Mutating a nanobody against an IS110 family transposase

The target is an IS110 family transposase from Enterobacteriaceae, or possibly one domain of it. The site combines a helix face, the adjoining strand and loops, and a proline-rich tail.

Target sequence: MTVYIGIDIARRKFDAAELCDGAYRCKTFENTPAGFTALYNWLKADSIPDIHVCLKATGNYGTALATFLYEKNLKVSVVNPARIKGFAASELTRTKTDKADSRLIARFCKAAQPDPWRPVPAPSENFRL

Starting nanobody: EVQLQASGGGFVQPGGSLRLSCAASGATFGYYLMGWFRQAPGKEREFVSAITSGSLETHYYADSVKGRFTISRDNSKNTVYLQMNSLRAEDTATYYCAWIEVGFFGPSKVYWGQGTQVTVSS

Predicted starting complex, target first:
């Protein structure tokens, strides 16, 4: 059984939606190392072995969280916002009740099965910013 | 946002050693590298060394400094160090600490500290 997690991230906080067997549970966390640990503990509370986390690639507010989850050996995917927007449009029956984008991202995660992401350290030539 | 305070520069004879320090304050969220660049008069700024912020430490060095310079960090002080050994005249430069924001697909923004002068001469 795989649980799909959609994360909608902002500068100071993020919303997580866990989608399991058609049902959601949702929680908001601080975008800090303490919040990352709180998320991890929240995800592990149900002892579900297969977790797939998806984040929208909006700016860089999510890179620390994505790296933290990767270092915890979770499957992490980072998804282009345009793909999520296109997915939302194709779901003709969804309404404003999905205002927490985290649920939408979780549904996209399950439906699209995006490839895993990993942190990419810059090579020396890329340091010429 | 991010503020960097660099120290430890100075004057040293060839073959000597110096240790640079750079303390970061302000916003330190995100995945980032901290490191050092240098610039001699009339030359372009060049990469020296960097270290990653995650629990898996990765150390980067320019070819010109490998084996002579060592980068390290103390996360409790949010500080990185550059130990410079076997210094040569060509290492003479202003050294800049950098905090390098890493986006999902590579580096995106660099915050710079003030320079500290390193002079290697007889």
């Amino acid at each position: 059984m795989t649980v799909y997690i959609g994360i909608d991230i902002a500068r100071r906080k993020f919303d997580a939606a866990e989608l399991c067997d058609g049902a959601y549970r949702c929680k908001t966390f601080e975008n800090t190392p303490a919040g990352f640990t709180a998320l991890y503990n929240w995800l592990k509370a149900d002892s579900i072995p297969d977790i797939h986390v998806c984040l929208k690639a909006t700016g860089n507010y999510g890179t620390a969280l994505a790296t933290f989850l990767y270092e915890k050996n979770l499957k992490v995917s980072v998804v282009n916002p345009a793909r999520i927007k296109g997915f939302a449009a194709s779901e003709l029956t969804r309404t404003k009740t999905d205002k927490a984008d985290s649920r939408l991202i979780a549904r996209f995660c399950k439906a699209a099965q995006p490839d895993p992401w990993r942190p990419v350290p810059a090579p020396s030539e890329n340091f010429r910013l | 946002e991010v503020q960097l305070q660099a120290s430890g520069g100075g004057f040293v004879q060839p073959g000597g050693s110096l240790r640079l320090s750079c303390a970061a304050s302000g916003a330190t969220f995100g995945y980032y590298l901290m490191g050092w660049f240098r610039q001699a008069p009339g030359k372009e700024r060049e990469f020296v060394s960097a270290i990653t912020s995650g629990s898996l430490e990765t150390h980067y060095y320019a070819d010109s400094v490998k084996g002579r310079f060592t980068i390290s960090r103390d996360n409790s002080k949010n500080t990185v160090y550059l130990q410079m050994n076997s210094l040569r005249a060509e290492d003479t430069a202003t050294y800049y600490c950098a905090w390098i924001e890493v986006g999902f697909f590579g580096p995106s923004k660099v915050y710079w500290g003030q320079g500290t002068q390193v002079t290697v001469s007889s």

Residues are numbered sequentially along each chain, not by an antibody scheme. All structures and binding changes here are computed predictions, not measurements.

At the start, the binder's Tyr31 and Ser55 meet the helix, while its Phe104 lies among the target's Ala57, Gly62, Thr63, Val78 and Trp117. The binder's Leu33, Phe47 and Ile100 gather around Phe127 in the target's tail. Each round mutates the running best, initially this design.

The binder with valine in place of Ser55 and leucine in place of Phe104 should bind less avidly than the running best. No reliable pose emerges. Valine lacks the hydroxyl that CDR2 offers to the target's Glu71, and leucine may fill the CDR3 phenylalanine's pocket poorly. Either could be responsible, and both are dropped.

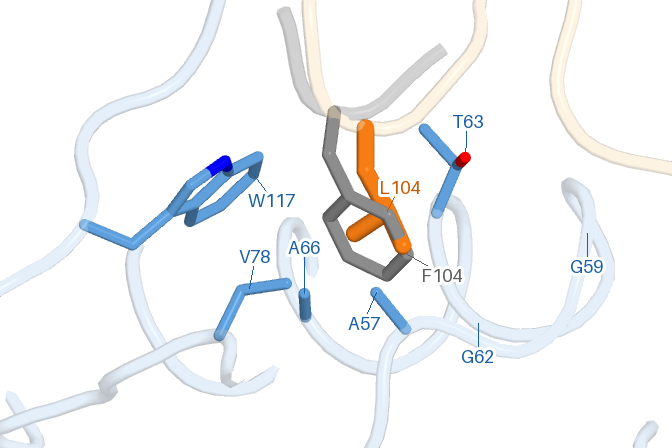
Leucine in place of Phe104 near the target's Ala57, Val78 and Trp117, with the old side chain gray, the new one orange and target residues blue. Throughout, dashed lines are the polar contacts of just the one model drawn; the discussion ignores those that don't recur across predictions.

With aspartate in place of Leu33 in CDR1, the predicted effect on affinity is severely detrimental. Leucine rests against the target's Phe127, whereas the mutant cannot be placed with confidence. Burying a carboxylate beside a nonpolar ring probably costs hydration with little in return. Leucine stays.

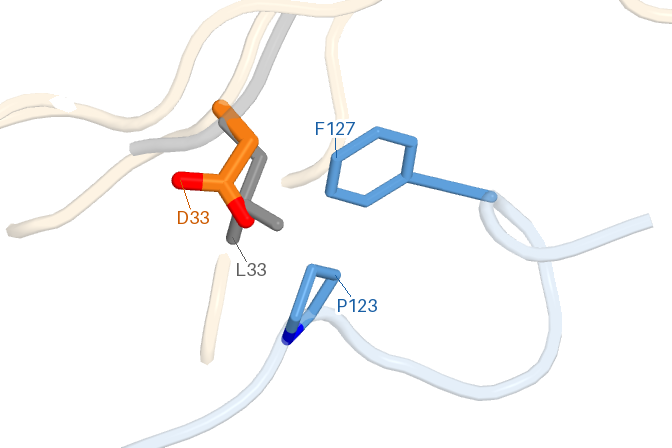
Aspartate in place of Leu33, with the target's Pro123 and Phe127.

When tyrosine replaces Phe29 and valine replaces Ser55, predicted binding is essentially unchanged. Residue 29 moves from grazing the target's Arg11 and Tyr61 to lying against its Thr32. Valine trades hydrogen bonds to the target's Glu71 for contact with Phe68. Neither is kept, but tolerance of valine here casts suspicion on Leu104 in the first round.

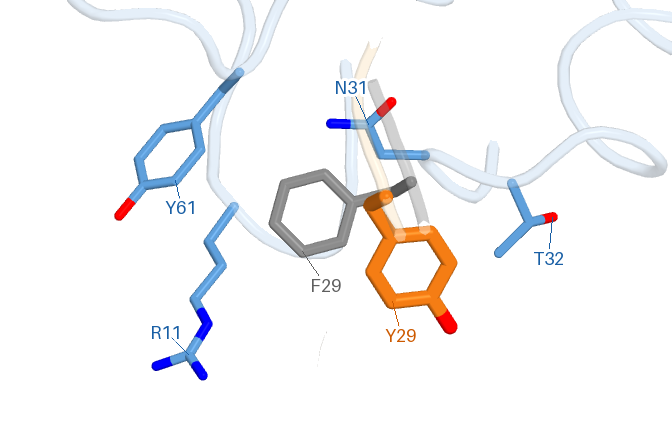
Tyrosine in place of Phe29, with the target's Arg11, Asn31, Thr32 and Tyr61.

The binder with glycine in place of Ser108 should bind about as avidly as the running best. This CDR3 serine only brushes the target's Asn60, and glycine makes no lasting contact. The neighboring Pro107 leaves the target's Leu129, apparently at little cost. Serine is retained.

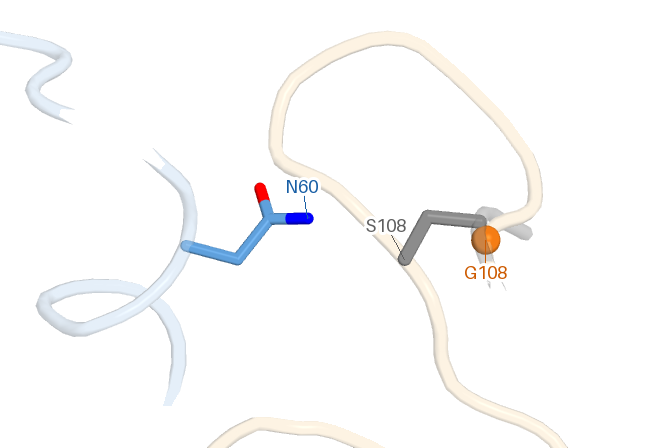
Glycine in place of Ser108, with the target's Asn60.

For serine in place of Gly103, no appreciable effect on affinity is expected. Both residues skim the target's Asn60 and Thr63, so the added hydroxyl seems to fit without finding a partner. Glycine stays.

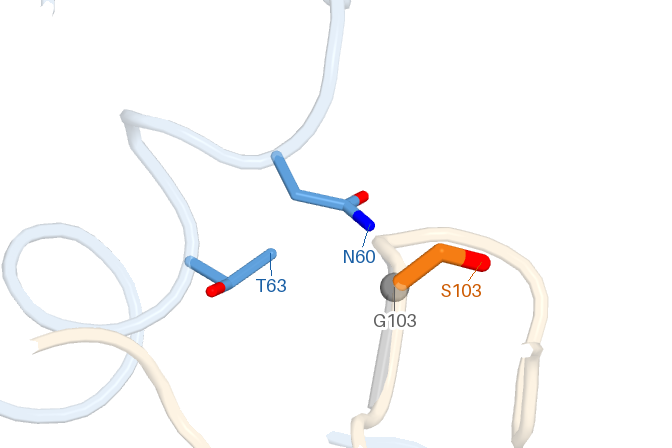
Serine in place of Gly103, with the target's Asn60 and Thr63.

When tryptophan takes the place of Leu33, binding is predicted to strengthen. Where leucine meets the target's Phe127, the indole lies along Val120, Pro121, Ala122 and Pro123. Proline rings stack well on aromatic faces, which probably explains the gain. Elsewhere, the binder's Leu56 forms a backbone hydrogen bond with the target's Glu71, and its Trp112 reaches the target's Leu129. This design becomes the running best.

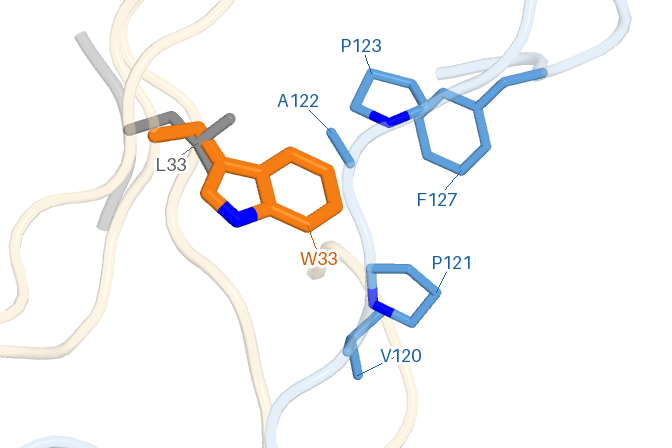
Tryptophan in place of Leu33, with the target's Val120 to Pro123 and Phe127.

The binder with threonine in place of Gly106 should bind far less avidly than the running best. The CDR3 glycine scarcely reaches the target's Val120, and threonine holds no steady contact. So small a difference does not explain the loss, which may instead involve the shape of the loop. The mutation is discarded.

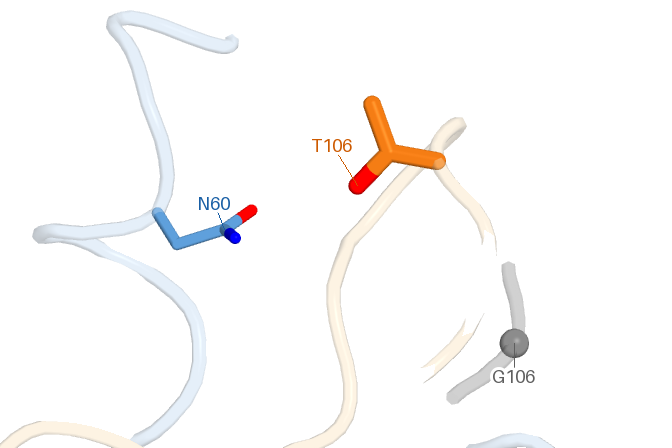
Threonine in place of Gly106 near the target's Asn60, with the old binder superposed on the new pose.

With arginine in place of Gly103 and leucine in place of Phe105, the computed effect is strongly detrimental. Arginine merely grazes the target's Asn60, while leucine gives up the target's Val78 and Trp117 for Ala57. The binder's Phe37, Phe47 and Val102 also lose contacts with the tail. Added bulk or a missing ring could have shifted the pose, and neither mutation is kept.

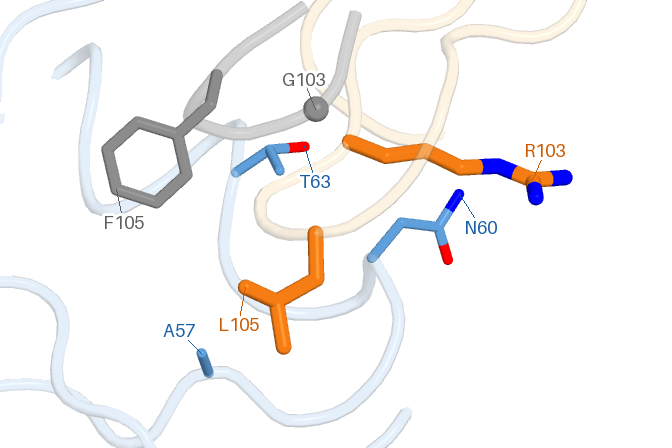
Arginine in place of Gly103 and leucine in place of Phe105 near the target's Ala57, Asn60 and Thr63, with the old binder superposed on the new pose.

When isoleucine replaces Phe104, binding is expected to weaken sharply. Isoleucine still touches the target's Thr63, Val78 and Trp117, keeps the backbone hydrogen bond to Trp117 and adds one to Thr63, but it no longer reaches Ala57 or Gly62. The binder's Trp33 and Val102 also slip off the target's Val120. In line with the leucine result, this pocket seems to need the reach and flatness of a ring, and phenylalanine stays.

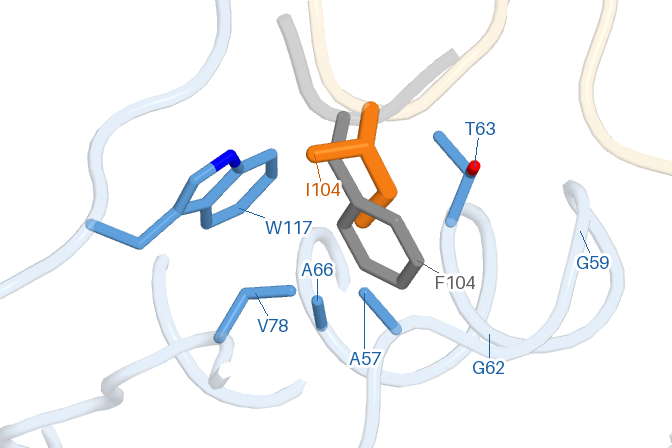
Isoleucine in place of Phe104, with the target's Ala57, Gly62, Thr63, Val78 and Trp117.

The binder with glutamine in place of Phe29 and phenylalanine in place of Ser55 should bind more avidly than the running best. Residue 29 exchanges packing on the target's Asn31 for a hydrogen bond to the backbone of its Arg11. Phe55 covers the target's Phe68, Glu71 and Lys72 and preserves the backbone hydrogen bond to Glu71, although the binder's Phe105 leaves the target's Val78 and Trp117. Both the polar bond and the broader cover of the helix may help. The pair is carried forward.

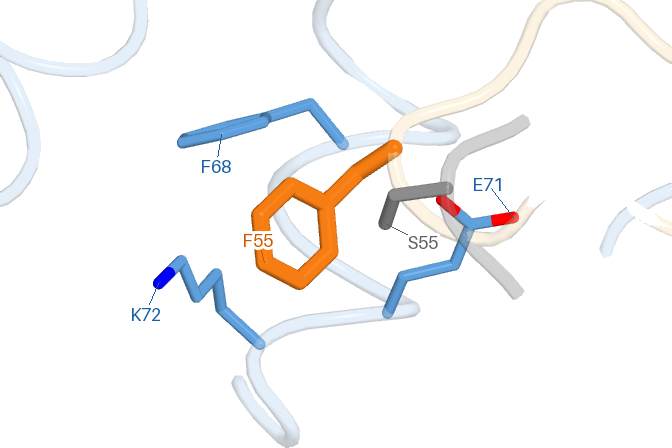
Phenylalanine in place of Ser55, with the target's Phe68, Glu71 and Lys72.

For isoleucine in place of Pro107 and glutamine in place of Ser108, the predicted effect is beneficial. Isoleucine lies against the target's Phe127 as proline does, and glutamine packs against the target's Asn60 where serine forms a hydrogen bond. The binder's Phe105 returns to the target's Val78 and Trp117, suggesting that CDR3 is better seated. Both join the running best, their separate shares unknown.

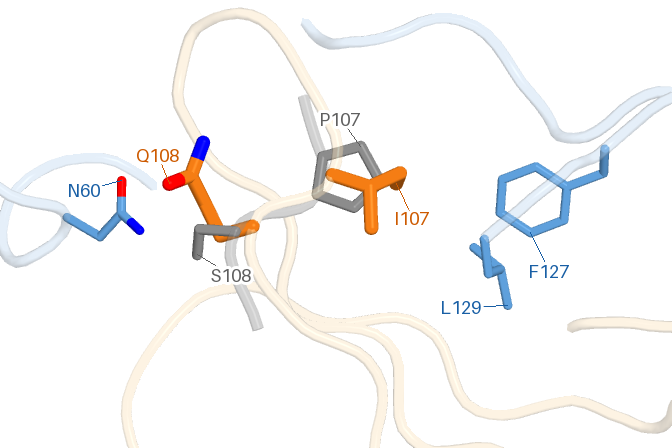
Isoleucine in place of Pro107 and glutamine in place of Ser108, with the target's Asn60, Phe127 and Leu129.

When leucine replaces Tyr31 and alanine replaces Trp33, modelled binding weakens greatly. Leucine gains a backbone hydrogen bond to the target's Thr63, but its packing shrinks from Thr63, Ala64 and Thr67 to Thr67 alone. Alanine keeps Phe127 and abandons the target's stretch from Val120 to Pro123. Less nonpolar surface is probably buried at both positions, and the pair is dropped.

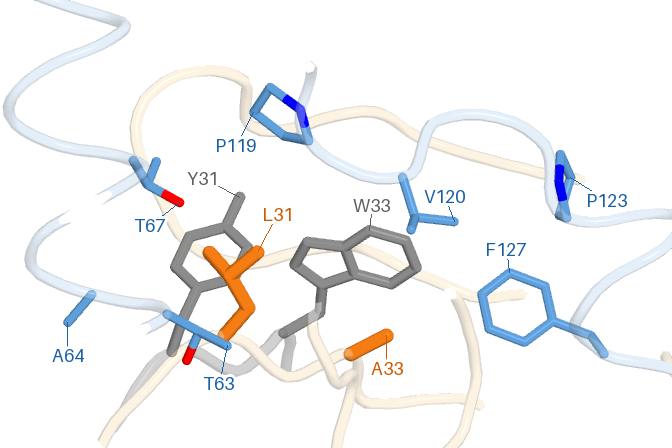
Leucine in place of Tyr31 and alanine in place of Trp33, with the target's Thr63, Thr67, Val120, Pro123 and Phe127.

The binder with glutamate in place of Gly106 should bind more avidly than the running best. Like glycine, glutamate hardly touches the target's Val120, and no salt bridge appears. The binder's Tyr31 trades contact with the target's Ala64 for a backbone hydrogen bond to Thr63, and its Asp63 loses one to the target's Glu125. These shifts give no clear cause for the gain. Glutamate is carried forward.

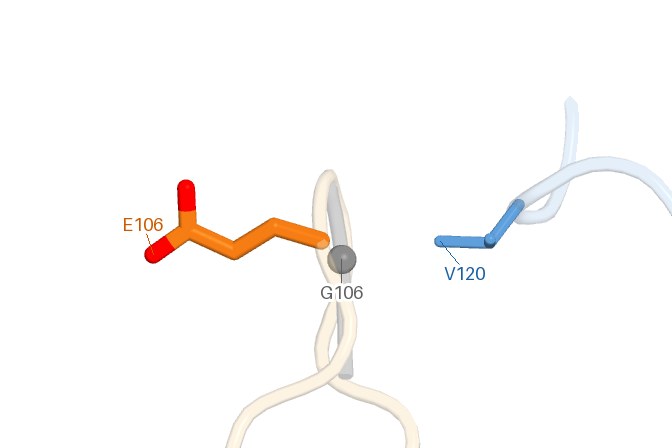
Glutamate in place of Gly106, with the target's Val120.

With asparagine in place of Gly30 in CDR1, little effect on affinity is expected. Glycine skirts the target's Asn60, Thr63 and Ala64, while asparagine settles against Asn60. Extra contact with a polar residue may only repay the cost of displacing water. Glycine stays.

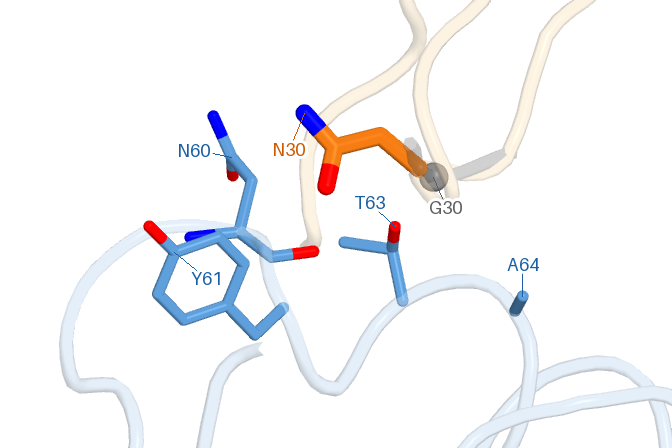
Asparagine in place of Gly30, with the target's Asn60, Tyr61, Thr63 and Ala64.

When phenylalanine takes the place of Glu106, predicted binding holds roughly steady. Both make only glancing contact with the target's Val120, so neither charge nor size seems decisive. Threonine may have suffered from branching next to the backbone, though it was tried in an earlier design. Glutamate is retained.

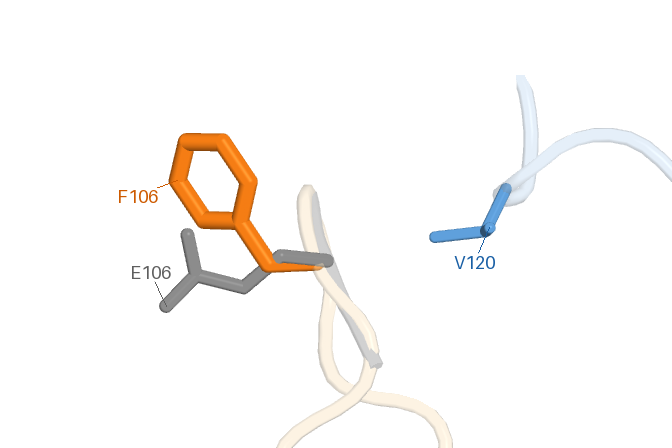
Phenylalanine in place of Glu106, with the target's Val120.

The binder with leucine in place of Ile100 should bind less avidly than the running best. This CDR3 side chain switches from the target's Leu129 to its Phe127, which the binder's Trp33 then loses. The binder's Tyr31 also loses its backbone hydrogen bond to the target's Thr63. Moving a single branch apparently unsettles the packing around the tail, and isoleucine stays.

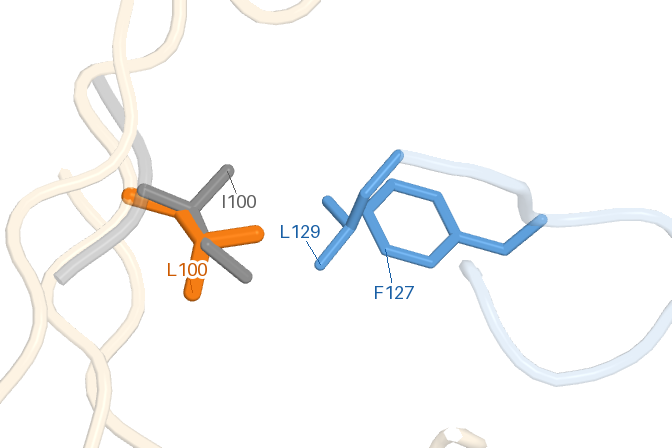
Leucine in place of Ile100, with the target's Phe127 and Leu129.

For phenylalanine in place of Tyr31 and leucine in place of Trp33, the predicted effect is heavily detrimental. Phenylalanine reproduces tyrosine's contacts with the target's Thr63 and Thr67, but leucine touches only Pro123 of the tail that tryptophan spans. The missing indole is the likelier cause, consistent with its earlier gain over leucine. Neither mutation is kept.

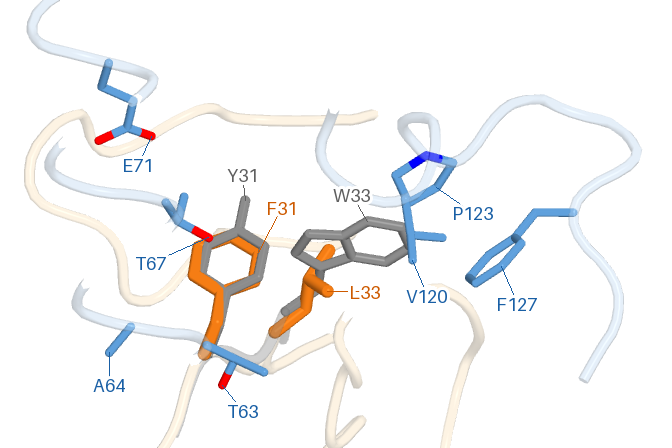
Phenylalanine in place of Tyr31 and leucine in place of Trp33, with the target's Thr63, Thr67, Val120, Pro123 and Phe127.

The best design overall carries Gln29, Trp33, Phe55, Glu106, Ile107 and Gln108. It is predicted, with a confidently modelled interface, to bind far better than the starting nanobody.

Final nanobody: EVQLQASGGGFVQPGGSLRLSCAASGATQGYYWMGWFRQAPGKEREFVSAITSGFLETHYYADSVKGRFTISRDNSKNTVYLQMNSLRAEDTATYYCAWIEVGFFEIQKVYWGQGTQVTVSS

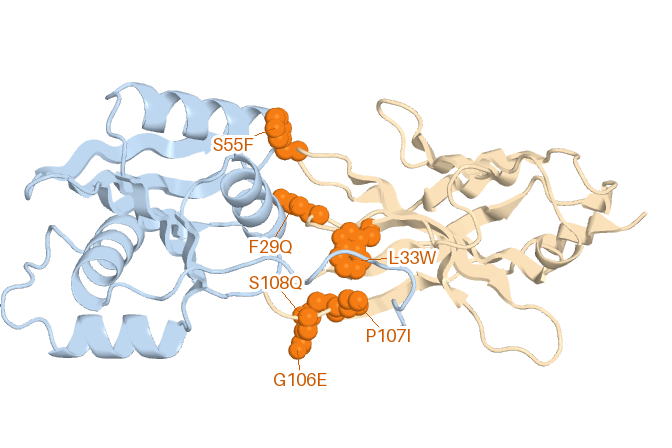
The final complex, with the target pale blue, the binder pale orange and side chains that differ from the start as orange spheres.

The predictions favor a binder that presents aromatic faces to this target's nonpolar patches. The clearest preferences are tryptophan at binder position 33, along the proline-rich tail, and phenylalanine at 104, in the pocket beside the target's Val78 and Trp117. Isoleucine suits position 100, helping framework aromatics enclose the target's Phe127 and Leu129. Rings at 31 and 55 cover the helix, with backbone hydrogen bonds to its Thr63 and Glu71, and a ring at 105 flanks the pocket, though none of these is tested alone. Gln29 with Phe55, and Ile107 with Gln108, are supported only as pairs, while 106 accepts glutamate or phenylalanine.

The predictions argue against small or charged residues at 33, aliphatic replacements at 104, leucine at 100, threonine at 106, and arginine at 103 combined with leucine at 105. Small changes at the rim, at 30, 103 or 108, are expected to offer little on their own.